# Side-chain swaps in a nanobody against triosephosphate isomerase

The site on triosephosphate isomerase from an Acidobacteriota bacterium posed a mixed chemical problem. Its helices and loops interspersed nonpolar side chains with charges of both signs, so a binder had to cover hydrophobic surface without stranding charged groups away from water. All structures and binding effects were computed in silico rather than measured.

Target sequence: MPGRYAIANWKMNLPPEGIDAYLQRLRAPDGARVVIAPPFPYVKELVRRATVAGQNCADRPSGPLTGEVSASMLRDCGATFVIIGHSERRSSFCEDDAMIARKLAVAIDSGLTPILCVGEAQNVRDSGGAATFVANQIKLSAVPPLDRAAEVVIAYEPVWAIGTGRNATGAMVAEMVTEIREALTRFWPARHAKNTPILYGGSVTPDNLADLCENGDVDGYLVGGASLDPLKFSMICEGVANLGQS

Starting nanobody: EVQLLESGGGEVQPGGSLRLSCAASGFTMDDYFLSWYRQAPGKQREWVSTILYEGVTSYAESVKGRFTISRDNAKNTLYLQMSSLRAEDTAVYYCATRKARPVGSTGDSRRYWGQGTLVTVKP

Computed backbone of the complex, before any changes:
Amino acid sequence: MPGRYAIANWKMNLPPEGIDAYLQRLRAPDGARVVIAPPFPYVKELVRRATVAGQNCADRPSGPLTGEVSASMLRDCGATFVIIGHSERRSSFCEDDAMIARKLAVAIDSGLTPILCVGEAQNVRDSGGAATFVANQIKLSAVPPLDRAAEVVIAYEPVWAIGTGRNATGAMVAEMVTEIREALTRFWPARHAKNTPILYGGSVTPDNLADLCENGDVDGYLVGGASLDPLKFSMICEGVANLGQS
Amino acid sequence: EVQLLESGGGEVQPGGSLRLSCAASGFTMDDYFLSWYRQAPGKQREWVSTILYEGVTSYAESVKGRFTISRDNAKNTLYLQMSSLRAEDTAVYYCATRKARPVGSTGDSRRYWGQGTLVTVKP
């Protein structure tokens, strides 16, 4: 069975009441693997208290890339995960599939577990091309280091549902989970086909959590704005724990 | 020892209301996820609602807008206010707890169950 994840992507924000108050109030049962992705300056502070992801890494191990942070720097600070190919980076920082593949490779080689984001824009979905588009993203991410990666996490982010208050239904998400699993079977090493966790990365709140849990066939969530509220995120963590529990 | 005791079940007409209670002993509710589940005849037990703190709640789609979960930590009691009841709400209702541990800590997160209380909504 895939691992069950609740991932707090704080983006370029901090919890309004501060990191200490956030951590004091955050609760989860053992059945949820909780990961926090803070902005880079806060990674080292958080790794002593939680499992931490970087929000990005450079596409090379080192070099003259002023302002960038390497995967090995994140690992050295104690991060164990890294988000790669988030829709906001694809759109606002022009990350293409070739760059994302290079980031995936260096993340694996540095001993991080990647959280690879895939997903289609509204126009692609409206034209009926969502499955093909996302399958192609998975195909173009098939890098040789996948042969030795212990785990990779996929986050399905329908771009039209991120930060908009619009929600994909659980049924629509389950269809895409099936298509992503099929693409992993076709294009990635066989060891990843059944056991790669596939998360939903659109808007998630306690209000829509039941539909996603009951109908979405997901292995957890990559949570944006709601993750900054420790109580809302605690409820999401409980929902994640119940996905694989009887 | 941890004990949960449900009460408040009974027969009701369609559209009616009931309030279920779950009295807890052997622990304090402070940092627990508190839940209601139900099991209709011949069906698997299904989740109904969870509360962590007052105002921090979630509900199954089938009960949203009709059921309200609440807790009274001073009385160590969990509640489920059910309204607009339907025939498909007929079930044995169970309360359940699981410790809501701080992230990064270890320990027991076992779910504990009550014995259940029967709710019958007449056809």

Each mutant was made from, and compared with, the best design up to that point, called the working design. Residues belong to the nanobody unless marked as the target's, and CDR1 to CDR3 are its binding loops.

## S35R and P102E

Predicted affinity following S35R and P102E fell far below that of the starting design. S35 in CDR1 had grazed target E238, and P102 in CDR3 had rested against target R27. The mutant could not be placed reliably. Arginine may have crowded the interface, or losing proline may have loosened CDR3.

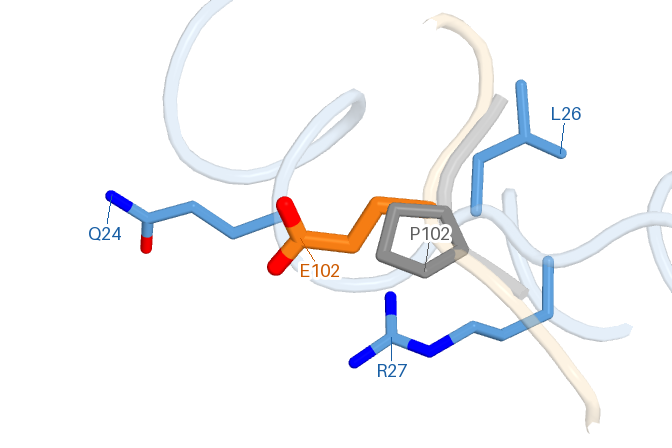
P102E near target Q24, L26 and R27, with the old side chain gray, the new one orange and target residues blue. The close-ups each come from a single predicted structure, whose polar contacts are dashed; only those that persist from model to model count as bonds in the text.

## V56F and V103F

Here V56F and V103F raised predicted binding, and the mutant became the working design. In CDR2, F56 kept valine's contacts with target L231 and M235 and also reached target P206 and K232. In CDR3, F103 retained target L26 and V34, added target L23 and A50, and formed a backbone hydrogen bond with target L26.

Elsewhere, E54 gained a salt bridge to target R25 and F33 and L52 added nonpolar contacts, while S58 and K64 lost their hold on target M235 and D207, respectively. The larger rings probably covered the two hydrophobic patches more fully, although their contributions could not be separated.

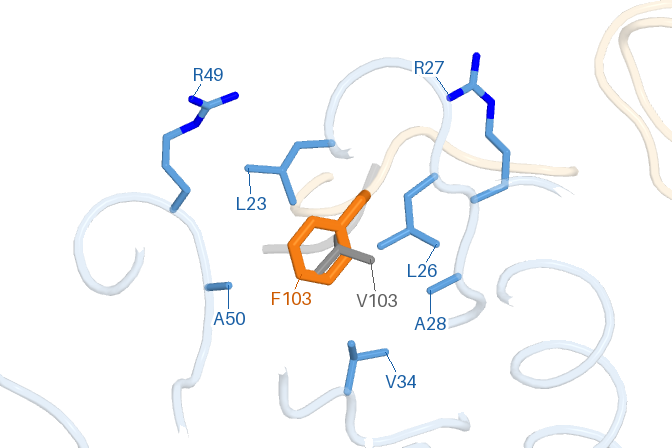
V103F among target L23, L26, V34 and A50.

## R98S and P102D

The mutant carrying R98S and P102D was predicted to bind far worse than the working design. R98 in CDR3 had lain against target P29, formed a salt bridge with target E238 and hydrogen-bonded to target N242. P102 had only brushed target L26 and R27. No dependable complex emerged, perhaps because serine lacked arginine's reach and charge while aspartate removed proline's restraint on the loop.

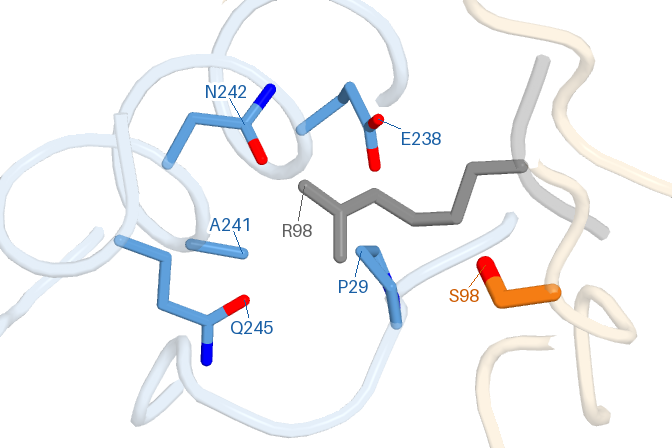
R98S beside target P29, E238 and N242.

## R98K and R101W

When R98K and R101W were modeled, the complex was destabilized. K98 preserved the bonds to target E238 and N242 but no longer touched target P29. W101 in CDR3 kept the backbone hydrogen bond with target A28 but gave up arginine's salt bridge to target D30, and R111 stopped resting against target N242. Lysine's compact amine may have been an incomplete substitute for the broad guanidinium of R98.

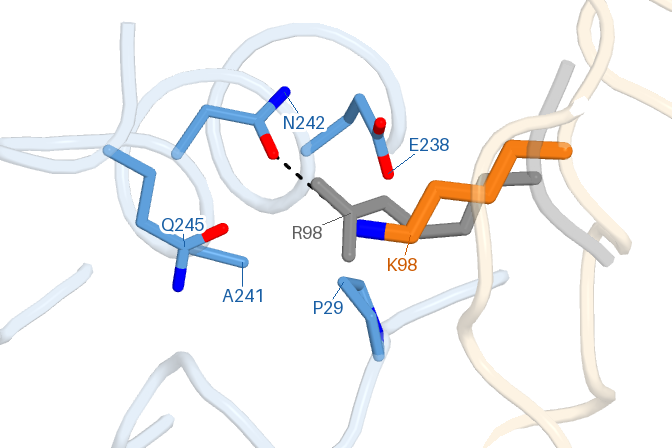
R98K beside target P29, E238 and N242.

## F103D and S105Y

Computed affinity dropped steeply following F103D and S105Y. F103 had occupied the patch formed by target L23, L26, V34 and A50, whereas its CDR3 neighbor S105 had scarcely met target D30. The mutant's binding geometry was uncertain, but the cost of burying a carboxylate among nonpolar groups offered a likely explanation.

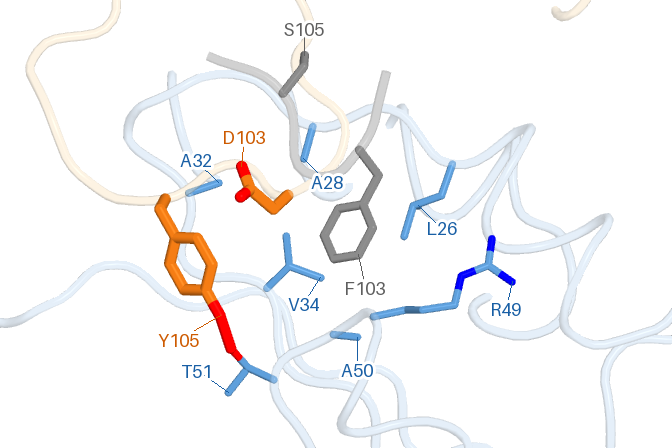
F103D and S105Y with target L26, A28, V34 and A50.

## R98P and F103I

Here R98P and F103I greatly lowered predicted binding, leaving no credible bound arrangement. Proline could not supply arginine's bonds to target E238 and N242 and may have distorted CDR3. Isoleucine removed the ring from the patch around target L26, but it resembled the valine originally tolerated there, which made proline the stronger suspect.

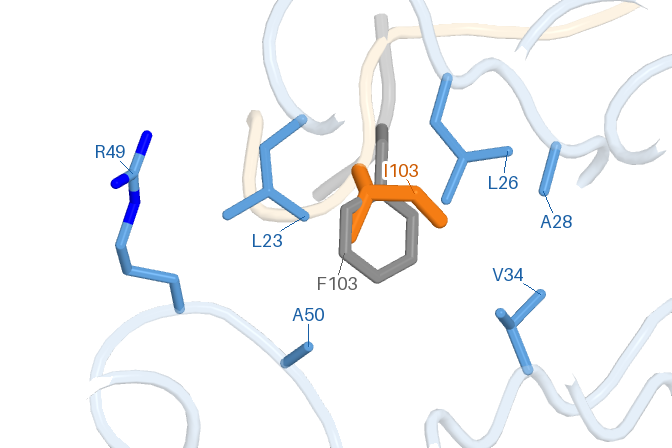
F103I among target L23, L26, V34 and A50.

## T50N and F103W

Against the working design, the mutant with T50N and F103W was judged far worse in predicted binding. N50 in CDR2 still touched target M235, and W103 kept all of phenylalanine's partners while adding target A28. The contacts therefore did not explain the loss. The indole may have fitted under strain, or the more polar asparagine may have suited methionine poorly.

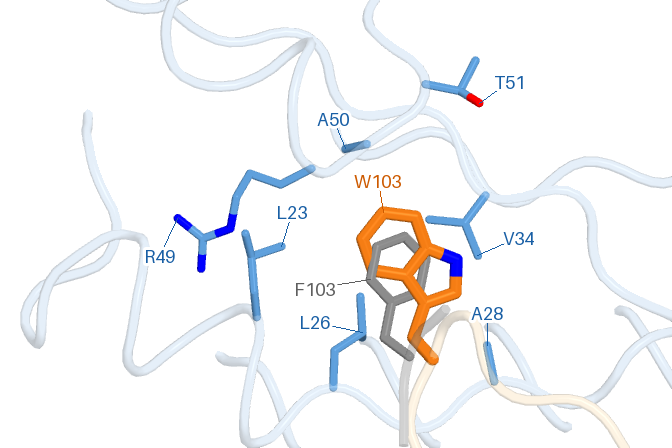
F103W among target L23, L26, A28, V34 and A50.

## E54D and R98K

When E54D and R98K were modeled, the complex was strongly destabilized. D54 in CDR2 retained the salt bridge to target R25 and the contact with target L231. K98 again lost target P29, while R111 no longer leaned on target N242, nor F33 on target M235. These changes seemed modest for so large a decline, and the shorter aspartate may also have strained its salt bridge.

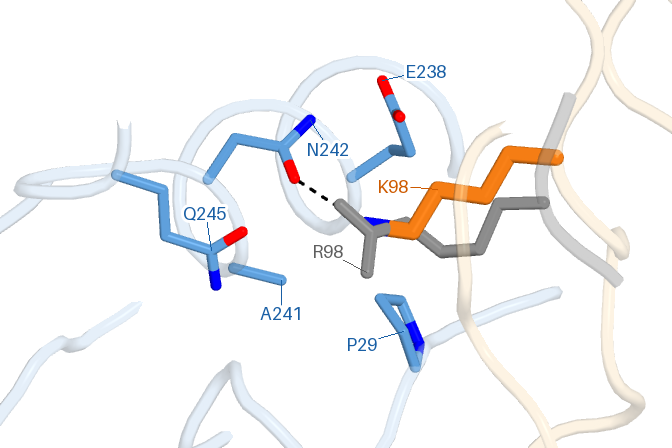
R98K with target P29, E238, A241 and N242.

## Y59N and R101M

Predicted affinity was roughly maintained following Y59N and R101M, and neither swap was kept. N59 in CDR2 lost tyrosine's marginal contact with target D207. M101 preserved the backbone bond with target A28 and traded the salt bridge to target D30 for contact with target P29. W47 and S58 replaced F33 and F56 against target M235, and Y53 gained a hydrogen bond to target S234. The charge at position 101 thus appeared dispensable, or at least replaceable by other contacts.

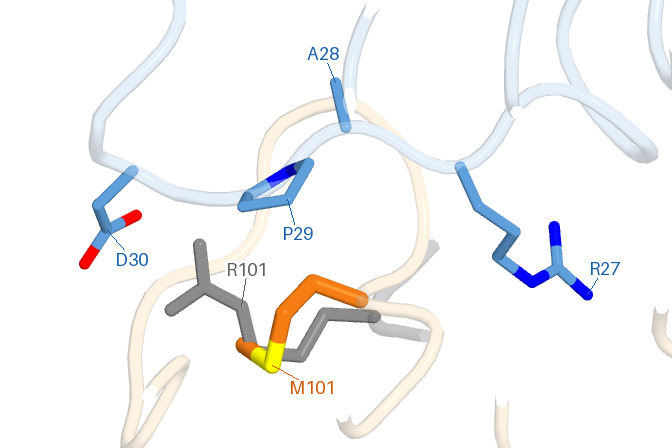
R101M alongside target R27, A28, P29 and D30.

## R98S and S109D

Here R98S and S109D lowered predicted binding. Arginine's network shrank to a hydrogen bond between S98 and target E238. S109 in CDR3 had only skimmed the target loop, whereas D109 met target P29 and hydrogen-bonded to the backbone of target D30 and G31. Its carboxylate also approached that of target D30, and this repulsion, together with the lost salt bridge, plausibly outweighed the new bonds.

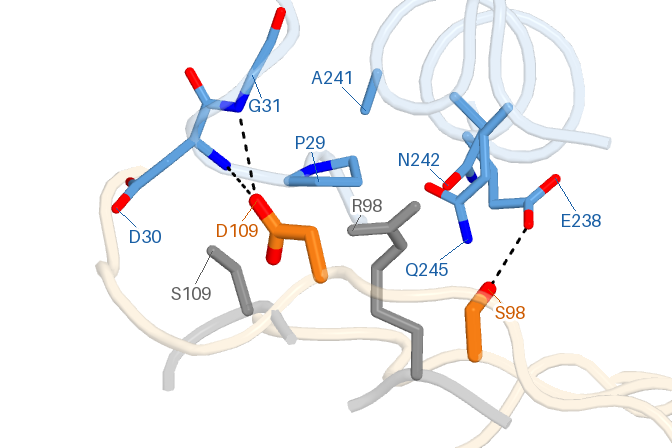
S109D and R98S with target P29, D30, G31, E238 and N242.

## Y53I and K99R

The mutant bearing Y53I and K99R was predicted to bind better and became the working design. Y53 in CDR2 had made only glancing contact with target R27 and L231, whereas I53 settled against both. Its branched hydrocarbon may have better matched the leucine and the aliphatic stem of the arginine. Position 99 in CDR3 had no persistent target contact with either side chain, although an indirect contribution remained possible.

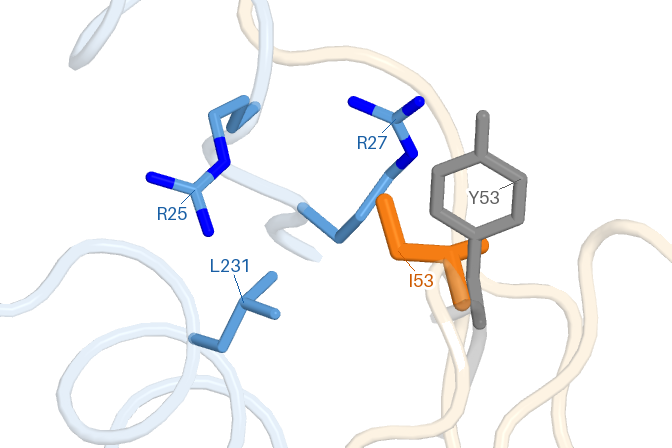
Y53I near target R25, R27 and L231.

## F56N and G107R

When F56N and G107R were modeled, the complex was severely destabilized and had no well-defined geometry. F56 had covered target L231, K232 and M235, a surface that small, polar asparagine probably could not shield. G107 in CDR3 had lain just within reach of target D30, and replacing it may also have restricted the loop's backbone.

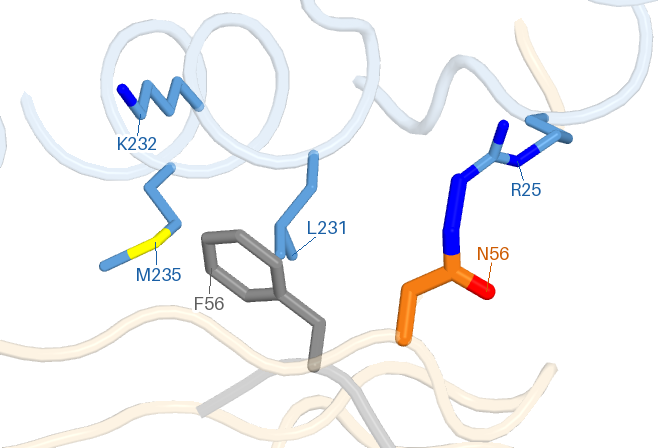
F56N near target L231, K232 and M235.

## M29L and R110K

Computed affinity was essentially unchanged following M29L and R110K, so the working design stood. Neither position 29 in CDR1 nor position 110 in CDR3 engaged the target consistently, before or after. Both swaps also conserved side-chain character, which probably explained the tolerance.

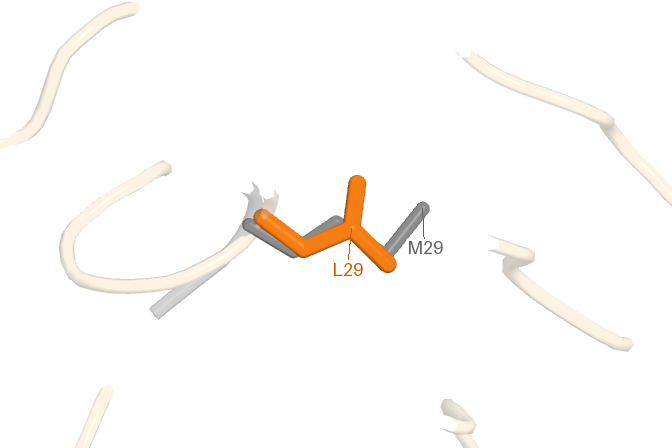
M29L, with no target residue close enough to be drawn.

## F33L and F56Y

Here F33L and F56Y raised predicted binding, and both were kept. F33 in CDR1 had touched target R27, P29, S234 and E238, of which L33 retained only the last. Y56 covered target L231, K232 and M235 as before.

In the framework, Y37 gained a hydrogen bond to target N242 and W47 a backbone hydrogen bond to target E214. However, E46 approached the like charge of target E214, and S109 lost contact with target P29. The smaller leucine may have let the framework settle closer, but neither swap was tested alone.

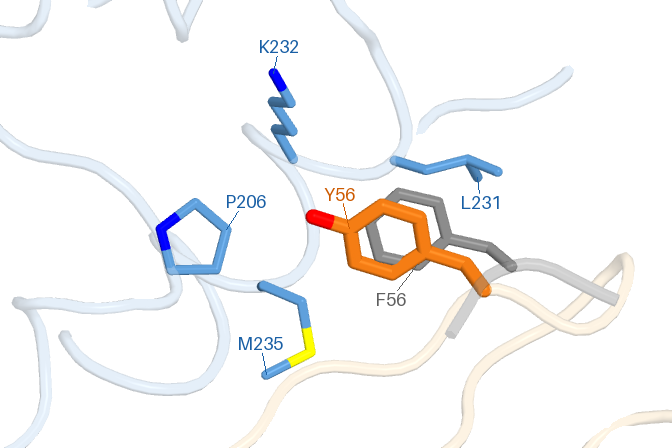
F56Y near target P206, L231, K232 and M235.

## The final design

The best design overall differed from the start by F33L, Y53I, V56Y (by way of phenylalanine), K99R and V103F. Its predicted binding was far better than that of the starting nanobody, and its interface was modeled with confidence.

Final sequence: EVQLLESGGGEVQPGGSLRLSCAASGFTMDDYLLSWYRQAPGKQREWVSTILIEGYTSYAESVKGRFTISRDNAKNTLYLQMSSLRAEDTAVYYCATRRARPFGSTGDSRRYWGQGTLVTVKP

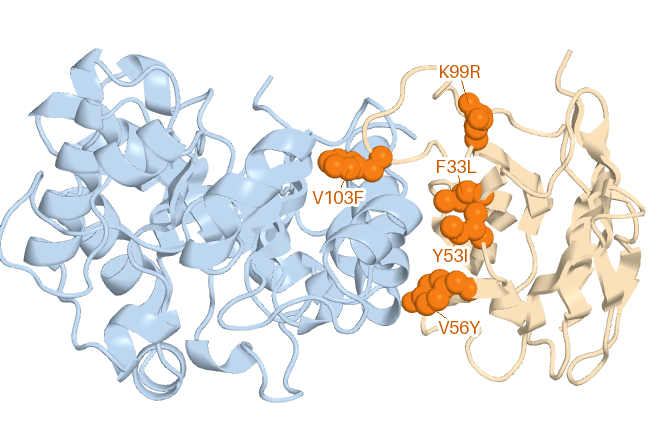
The whole final complex, with the target pale blue, the binder pale orange and the side chains that differ from the start as orange spheres.

## What the target asked of a binder

The predictions favored aromatic rings on two hydrophobic patches: phenylalanine at binder position 103 against target L23, L26, V34 and A50, and tyrosine or phenylalanine at binder position 56 against target L231, K232 and M235. T50, L52 and I53 extended the second contact area, and leucine sufficed at position 33.

Around these, the favored polar contacts joined R98 to target E238 and N242, E54 to target R25, and the CDR3 backbone to target L26, R27 and A28. Binder positions 29, 59, 101 and 110 tolerated the swaps in the two neutral mutants.

Because swaps came in pairs, single-residue preferences remained inferences. The most consistent warning was against replacing R98, since every such mutant lost predicted binding, even with lysine. The predictions also argued against acidic replacements for P102, a carboxylate beside target D30, small polar residues in place of either ring, and tryptophan at 103 combined with asparagine at 50.